User: The target is a TetR/AcrR family transcriptional regulator C-terminal domain-containing protein from Rhizobium radiobacter.

Target (residues unprefixed): MRKGLEETLTDFATRLLNIFMSRSMIGVYRVVVSEASRLPDLSANFYRNGPDRGADWVADILKEAQGRGEIHVDDPKSAAQQFIGILRGNLYMEIVLGLRKPLDPEEIARAAVSAVDLFLNGVKARI

Starting antibody Fv (heavy H: and light L:, each numbered sequentially): VH: EVQLQESGPSLVKPSQTLSLTCSVTGVSITSGYWNWIRKFPGNKFEYMGYIYYNGYTIYNPSLKSRISFTRDTSKNQFYLKLNSVTTEDTATYYCAINGMGIWGAGTTVTVSS VL: DVVMTQSPVSLPVSLGDQASISCRSSQSDIWFPLLSYLHWFLQKPGQSPKLLIYKESNRASGVPDRFSGSGSGTDFTFKISRVEAEDLGVYFCFQEAVKTSTFGGGTKLEIK

Co-folded model of the target and the binder:
């Protein structure tokens, strides 16, 4: 059962990082980036159905938490995109470039907790 | 130990408002979130929504026009009101804490003329 | 609206058999599973519902290890490795999500 915003975002981050670290997702991301200038419809469809849609779902979680008074965000979609951006971090670029191995389960758990902590300290309720 | 108990009328006439109380012992309702659920004849459950410790509410969209939740922290109770009831609202009503690990015993409400 | 389709509706078993119950969510969005939880409950005759499995696979406190849950995405499974007489009742899944939370239709476990 959902116990609050922090647990919800941590579960989401862990689940999403597991997808990000999969061989198949790394491969898909590499292909989309390499073909973006030649096949712009491919990159647009990837973005619309992947990251953009994911940010919409996270934005809905943030809207509910703001309604409860747990956070304050002026633009829930932008905040969601920023949260997912923190989760990817610079580390994901290194992984996609082949400079670092994908995170293992313990590393994923720590990364999820760290990203959620950083994000929540930036969006705490004001006034 | 946490306990929840539902109370209210067992019989309500169509078009009236159903009012139920959940009395909580063992923990304060000033934390967590507090759920209402109902079970229809035939073992079909419906999640009705919750009230958060600060009074924020979430309702099942199918009920949103007819339902409201309130609370009284001094009595450690939270409440359900369901307006304009019909025979289709005949059910056993339950309250539950947080992730529904602990439920009340349930109270059966019949809507009949 | 999200519909949780639970099968079978009735499950007659002999004592000691394995029992398996499935739930399928009508929500096909690939992001929904990352932001939702699936739980399993049992209501024995004359009793309040009891939480058995939360967040797909975690046993609630005091729940024997013969009960297990698995699955992800749209398809979820609940299993009893060896049915005992005290397991009689109606099992149901519950999908908790930000927009809607929905119970499955239930499975009546009957000892044959």
């Amino acid at each position: 059962m959902r116990k609050g915003l922090e647990e919800t975002l941590t579960d989401f981050a862990t689940r999403l990082l597991n997808i990000f670290m999969s061989r198949s997702m790394i491969g898909v991301y590499r292909v989309v980036v390499s073909e973006a200038s030649r096949l712009p419809d491919l990159s647009a469809n990837f973005y619309r159905n992947g990251p953009d849609r994911g940010a919409d779902w996270v934005a809905d979680i943030l809207k509910e938490a703001q309604g409860r008074g747990e956070i304050h965000v002026d633009d829930p979609k932008s905040a969601a995109q920023q949260f997912i951006g923190i989760l990817r971090g610079n580390l994901y670029m290194e992984i996609v470039l082949g400079l670092r191995k994908p995170l293992d389960p313990e590393e994923i758990a720590r990364a999820a907790v760290s990203a959620v902590d950083l994000f929540l300290n930036g969006v705490k309720a004001r006034i | 130990e946490v306990q929840l108990q539902e109370s209210g009328p067992s019989l309500v006439k169509p078009s009236q408002t159903l009012s139920l109380t959940c009395s909580v012992t063992g923990v304060s309702i000033t934390s967590g979130y507090w759920n209402w659920i109902r079970k229809f004849p035939g073992n079909k459950f419906e999640y009705m929504g919750y009230i958060y410790y600060n009074g924020y509410t979430i309702y099942n969209p199918s009920l949103k026009s007819r339902i409201s939740f309130t609370r009284d922290t001094s009595k450690n109770q939270f409440y359900l009101k369901l307006n304009s009831v019909t025979t289709e609202d005949t059910a056993t009503y339950y309250c539950a804490i947080n992730g529904m690990g602990i439920w009340g015993a349930g109270t059966t409400v019949t809507v009949s003329s | 609206d999200v519909v949780m389709t639970q099968s079978p509706v009735s499950l007659p078993v002999s004592l000691g058999d394995q029992a398996s119950i499935s739930c399928r969510s009508s929500q096909s969005d690939i992001w929904f599973p990352l932001l939702s939880y699936l739980h399993w409950f049992l209501q024995k005759p004359g009793q309040s519902p009891k939480l058995l499995i939360y967040k797909e696979s975690n046993r609630a406190s005091g729940v024997p290890d013969r009960f297990s849950g698995s699955g992800s995405g749209t398809d979820f499974t609940f299993k009893i490795s060896r049915v005992e007489a005290e397991d009689l009742g109606v099992y149901f899944c519950f999908q908790e999500a930000v927009k809607t939370s929905t119970f499955g239709g239930g499975t009546k476990l009957e000892i044959k």

All structures and binding outcomes here are computed predictions, not measurements.

The first trial is H:Tyr33→Phe + H:Ile58→Ser + L:Glu96→Asp. Beforehand, H:Tyr33 touches Arg2, H:Ile58 touches Glu64, and L:Glu96 meets Met1 and Arg2. What happens?

Reply: Predicted affinity rises, making this the reference. H:Phe33 also reaches Arg68, H:Ser58 hydrogen-bonds to Glu64, and L:Asp96 salt-bridges Arg2. Better polar pairing may explain the shared gain.

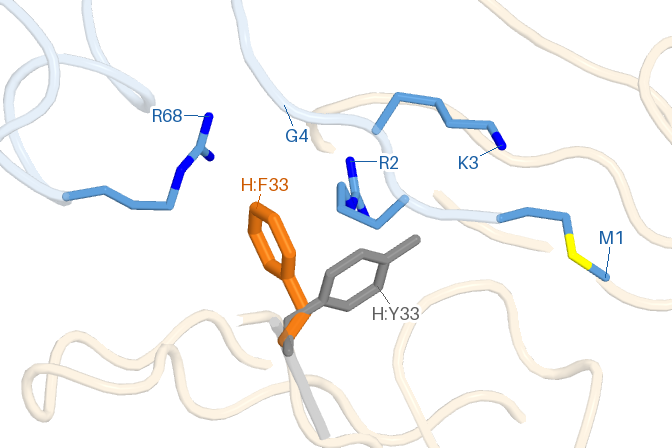
H:Tyr33→Phe near Arg2 and Arg68, with the old side chain gray, the new orange and the target blue. Here and below, any dashes link polar atoms that lie close in one sampled model; the discussion ignores those that don't recur across predictions.

User: And H:Gly99→Asp + L:Val98→His + L:Thr100→Gln? In the CDR3 loops, glycine grazes Met1 and Arg2, valine contacts Ile61 and Glu64, and threonine has no lasting partner.

Reply: This is predicted to be neutral, so the reference stays. L:His98 hydrogen-bonds to Glu64, but L:Leu35 loses Ile61, perhaps offsetting that.

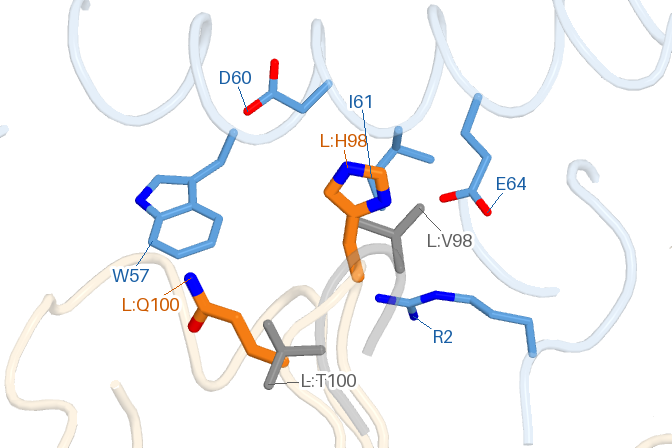
L:Val98→His + L:Thr100→Gln near Asp60, Ile61 and Glu64.

User: What about H:Phe33→Leu + L:Ser36→Gly? These CDR1 residues lie against Arg2 and Arg68, and bond to Arg15 through the backbone, respectively.

Reply: Predicted affinity falls sharply. H:Leu33 only brushes Arg2, and the serine's bond disappears. A flat ring probably suits arginines better, though glycine may also loosen CDR-L1.

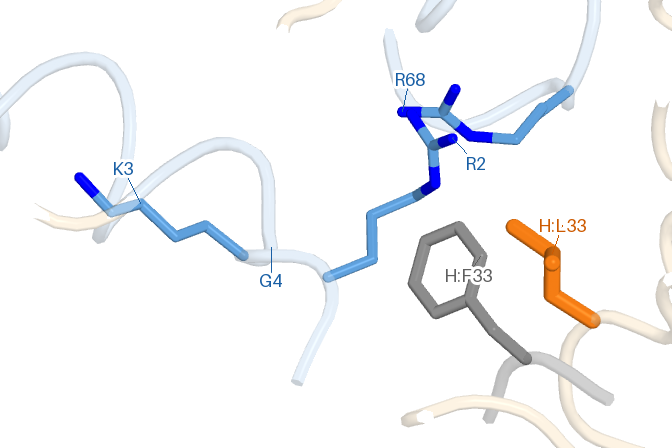
H:Phe33→Leu near Arg2 and Arg68.

User: Next is H:Asn98→Leu + H:Gly99→Asp, in CDR-H3, where both residues skim the target's N-terminus.

Reply: Predicted affinity is essentially unchanged. Both now rest against Met1, and burying a probably mobile chain end may be worth little.

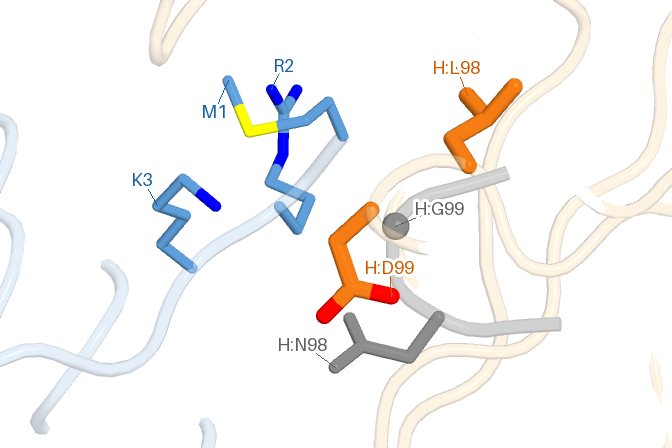
H:Asn98→Leu + H:Gly99→Asp beside Met1, Arg2 and Lys3.

User: How about L:Pro33→His + L:Lys55→Arg? The proline's backbone bonds to Arg15, while the CDR-L2 lysine salt-bridges Glu7 and Asp11 near Lys3.

Reply: The pair is predicted to be neutral. The backbone bond survives, and L:Arg55 retains Asp11 but not Glu7. Keeping the positive charge may suffice.

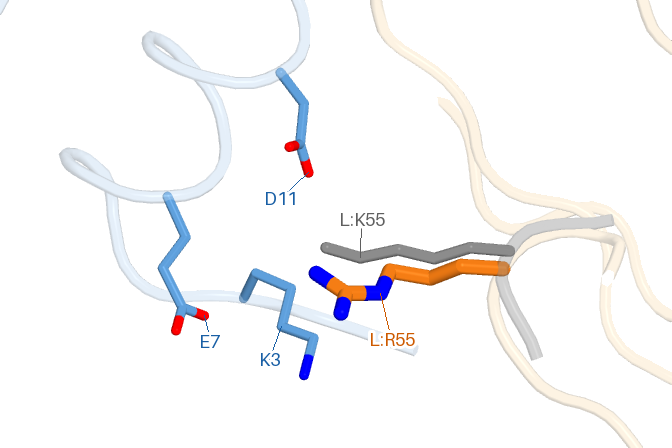
L:Lys55→Arg near Lys3, Glu7 and Asp11.

User: And L:Phe32→Arg + L:His39→Ser + L:Lys55→Asn? Besides that lysine's salt bridges, the phenylalanine touches Trp57 and the histidine Met1.

Reply: These are predicted to destabilize the complex. L:Arg32 still meets Trp57, but L:Ser39 loses Met1, and L:Asn55 trades the salt bridges for a hydrogen bond to Lys3. The lost charge plausibly contributes.

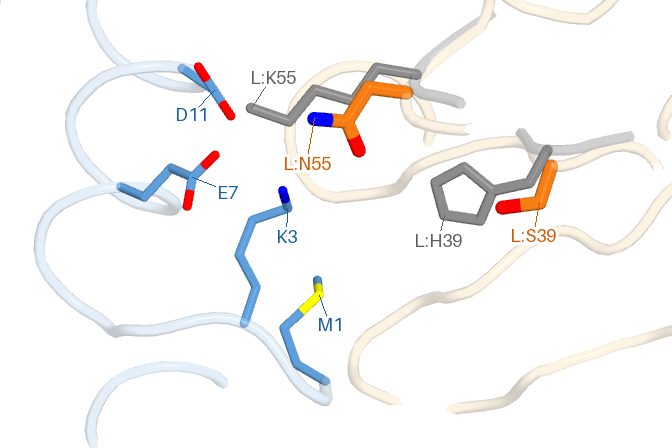
L:Lys55→Asn + L:His39→Ser near Met1, Glu7 and Asp11.

User: What of H:Ser58→Gly + H:Asn98→Phe + L:Trp31→Ile? Serine bonds to Glu64, asparagine grazes Arg2, and the CDR-L1 tryptophan nestles among Phe12, Leu16, Gly50, Arg53, Gly54 and Trp57.

Reply: Predicted affinity decreases greatly, and no reliable binding arrangement emerges. The target's glycines likely leave room for a broad ring that isoleucine cannot replace, although the other replacements may contribute.

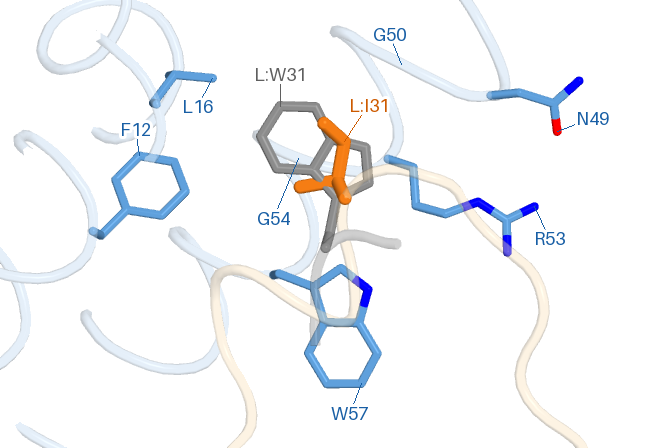
L:Trp31→Ile near Phe12, Gly50, Gly54 and Trp57.

User: Then H:Asn54→Asp + H:Gly99→Glu? The CDR-H2 asparagine bonds to Arg68's backbone, and the glycine hardly reaches Met1 and Arg2.

Reply: This is predicted to be strongly deleterious. H:Glu99 bonds to Met1's backbone, but H:Asp54 loses its bond and H:Tyr50 no longer lies against Arg68. Aspartate's inability to donate a hydrogen bond may matter.

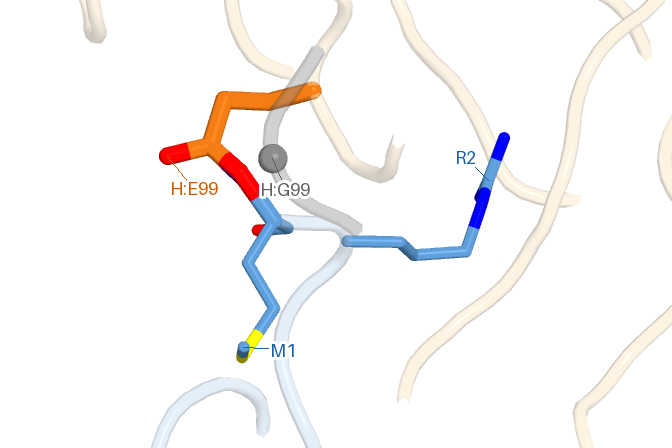
H:Gly99→Glu beside Met1 and Arg2.

User: Consider H:Tyr50→Met + H:Ser58→Ala + L:Asp29→Thr. Tyrosine bonds to Glu64 and Arg68, serine to Glu64, and aspartate to Arg53 and Trp57.

Reply: Predicted affinity falls steeply, leaving the antibody's placement uncertain. Removing both hydroxyls and a charge probably strips away too much polar pairing.

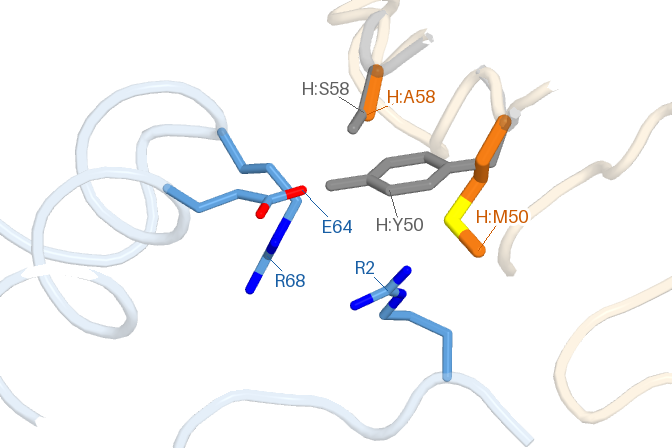
H:Tyr50→Met + H:Ser58→Ala overlaid on the reference pose, near Arg2, Glu64 and Arg68.

User: What about H:Gly99→Lys + L:Asp96→Val? The glycine skims the N-terminus, and the CDR-L3 aspartate salt-bridges Arg2.

Reply: They are predicted to destabilize the complex severely. H:Lys99 touches Met1, while L:Val96 finds no stable partner. Removing an acid and adding a base likely suits the positive Arg2 and Lys3 poorly.

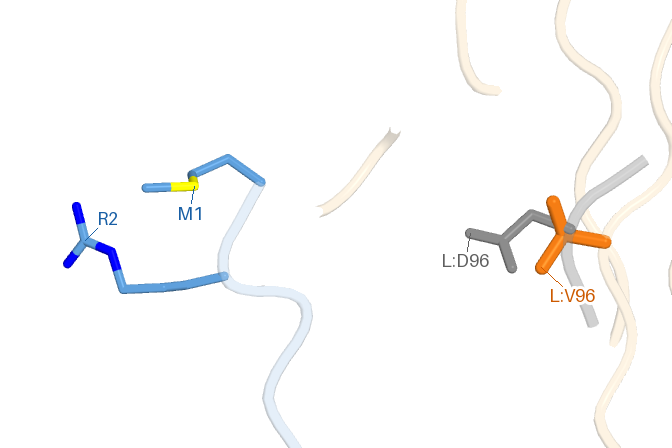
L:Asp96→Val near Met1 and Arg2.

User: And H:Asn54→Tyr + L:Asp29→Phe + L:Leu34→Tyr? Asparagine bonds to Arg68, aspartate to Arg53 and Trp57, and leucine sits among Phe12, Arg15, Leu16 and Ile19.

Reply: Predicted affinity decreases sharply, with no dependable model of the complex. The rings may sacrifice polar bonds and crowd the leucine's niche.

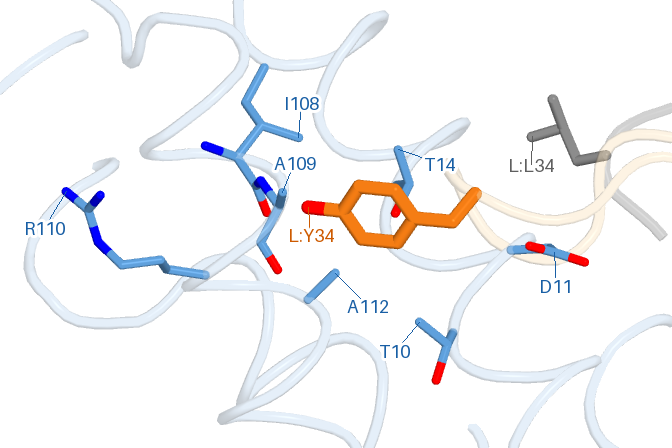
L:Leu34→Tyr overlaid on the reference pose, with Thr10, Asp11 and Thr14 drawn.

User: Next comes H:Gly99→Ile + L:Trp31→Ser + L:His39→Leu. Glycine and histidine lie by Met1, and tryptophan fills the groove between Phe12 and Trp57.

Reply: The set is predicted to be highly deleterious, and the binding mode is unresolved. Both variants lacking L:Trp31 fare this way, suggesting an anchor, though neither isolates it.

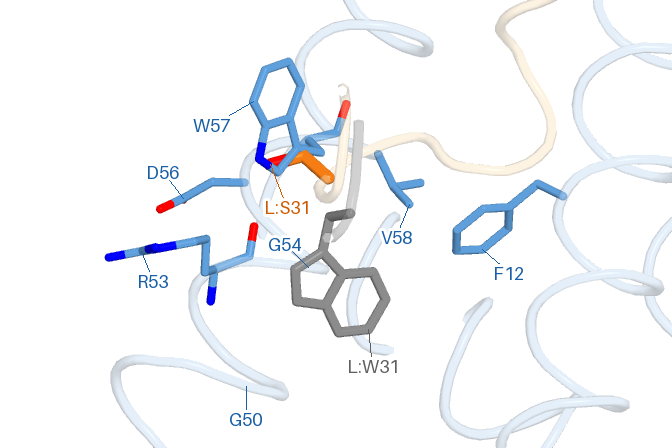
L:Trp31→Ser overlaid on the reference pose, near Phe12, Arg53 and Trp57.

User: How about H:Tyr50→Glu + H:Ser58→Lys + L:Ala97→Asp? Tyrosine contacts Arg2, Glu64 and Arg68, serine bonds to Glu64, and alanine's backbone bonds to Arg2.

Reply: Predicted affinity falls a long way. H:Glu50 salt-bridges Arg2, H:Lys58 salt-bridges Glu64, and L:Asp97 keeps the backbone bond. However, aromatic contacts with Arg68 are lost and the lysine approaches Arg2, which probably outweighs the new pairs.

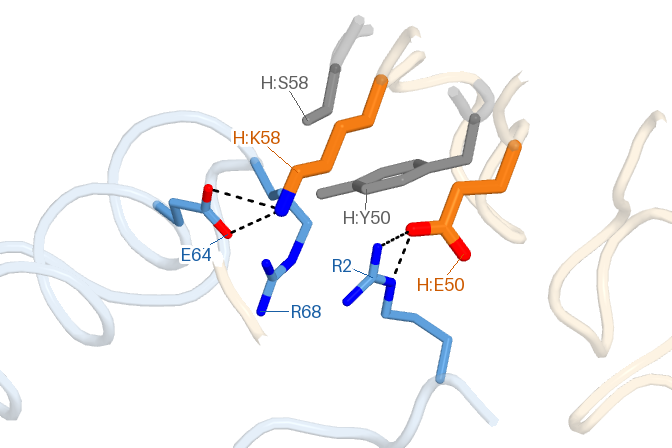
H:Tyr50→Glu + H:Ser58→Lys near Arg2, Glu64 and Arg68.

User: And H:Gly99→Asp + L:Pro33→Ile? Glycine brushes Met1 and Arg2, and proline's backbone bonds to Arg15.

Reply: This is predicted to stabilize the complex and becomes the reference. H:Asp99 salt-bridges Lys3, L:Ile33 only grazes Arg15, and L:Ile30 gains Ile19. Earlier variants with H:Asp99 were neutral, so its value may depend on context.

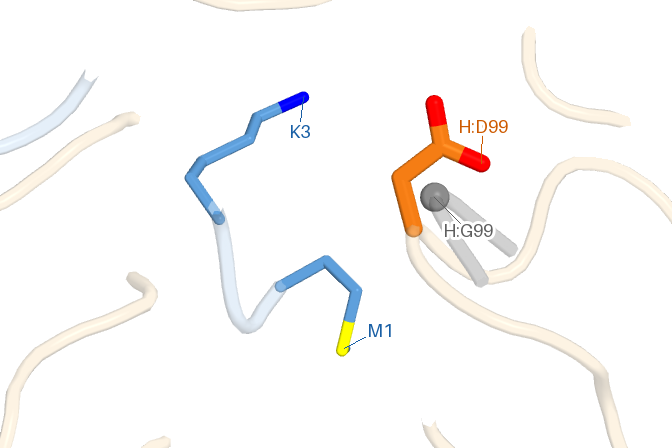
H:Gly99→Asp near Met1 and Lys3.

User: What about L:Asp29→Glu + L:Tyr37→Asp + L:Val98→Pro? Aspartate salt-bridges Arg53, tyrosine contacts Lys3, Asp11 and Arg15, and valine touches Asp60 and Ile61.

Reply: Predicted affinity increases, giving a new reference. The longer L:Glu29 holds Arg53 and also bonds to Trp57, while L:Pro98 rests on Trp57 and Ile61. L:Asp37 salt-bridges Lys3 and Arg15, apparently tolerating the nearby Asp11. Any of these could contribute.

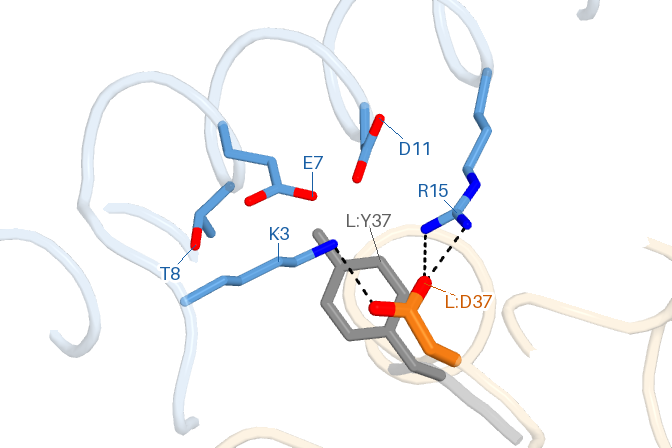
L:Tyr37→Asp near Lys3, Asp11 and Arg15.

User: Which design is best overall, and what does this target want?

Reply: The latest reference, whose predicted affinity is far above the start's: VH: EVQLQESGPSLVKPSQTLSLTCSVTGVSITSGFWNWIRKFPGNKFEYMGYIYYNGYTSYNPSLKSRISFTRDTSKNQFYLKLNSVTTEDTATYYCAINDMGIWGAGTTVTVSS VL: DVVMTQSPVSLPVSLGDQASISCRSSQSEIWFILLSDLHWFLQKPGQSPKLLIYKESNRASGVPDRFSGSGSGTDFTFKISRVEAEDLGVYFCFQDAPKTSTFGGGTKLEIK

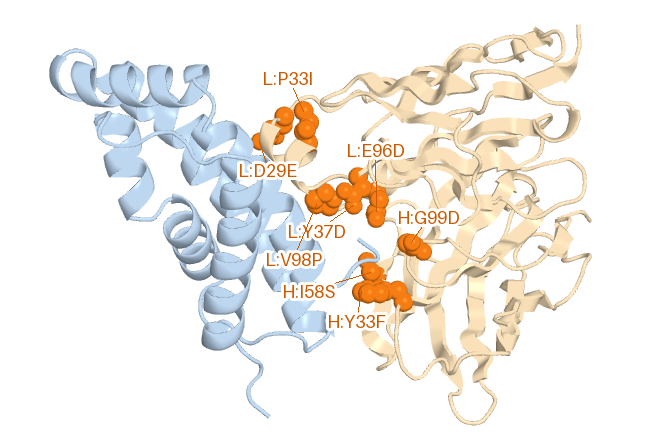
The final complex, with the target pale blue, the binder pale orange and changed side chains as orange spheres.

The predictions favor a hydrophobic CDR-L1, with L:Trp31, L:Leu34 and L:Leu35 covering the patch formed by Phe12, Leu16, Ile19 and Trp57. They also favor aromatics at H:33, H:50, H:52 and H:56 around Arg68, with H:Asn54 bonding to its backbone.

Around these, they favor matched charges: acids at L:96 for Arg2, L:37 and L:56 for Arg15, and L:29 for Arg53, with bases at L:55 for Glu7 and Asp11 and at L:99 for Asp60.

Although every trial combines replacements, the predictions argue against shrinking L:Trp31, giving up the rings at H:33 or H:50, and removing those paired charges.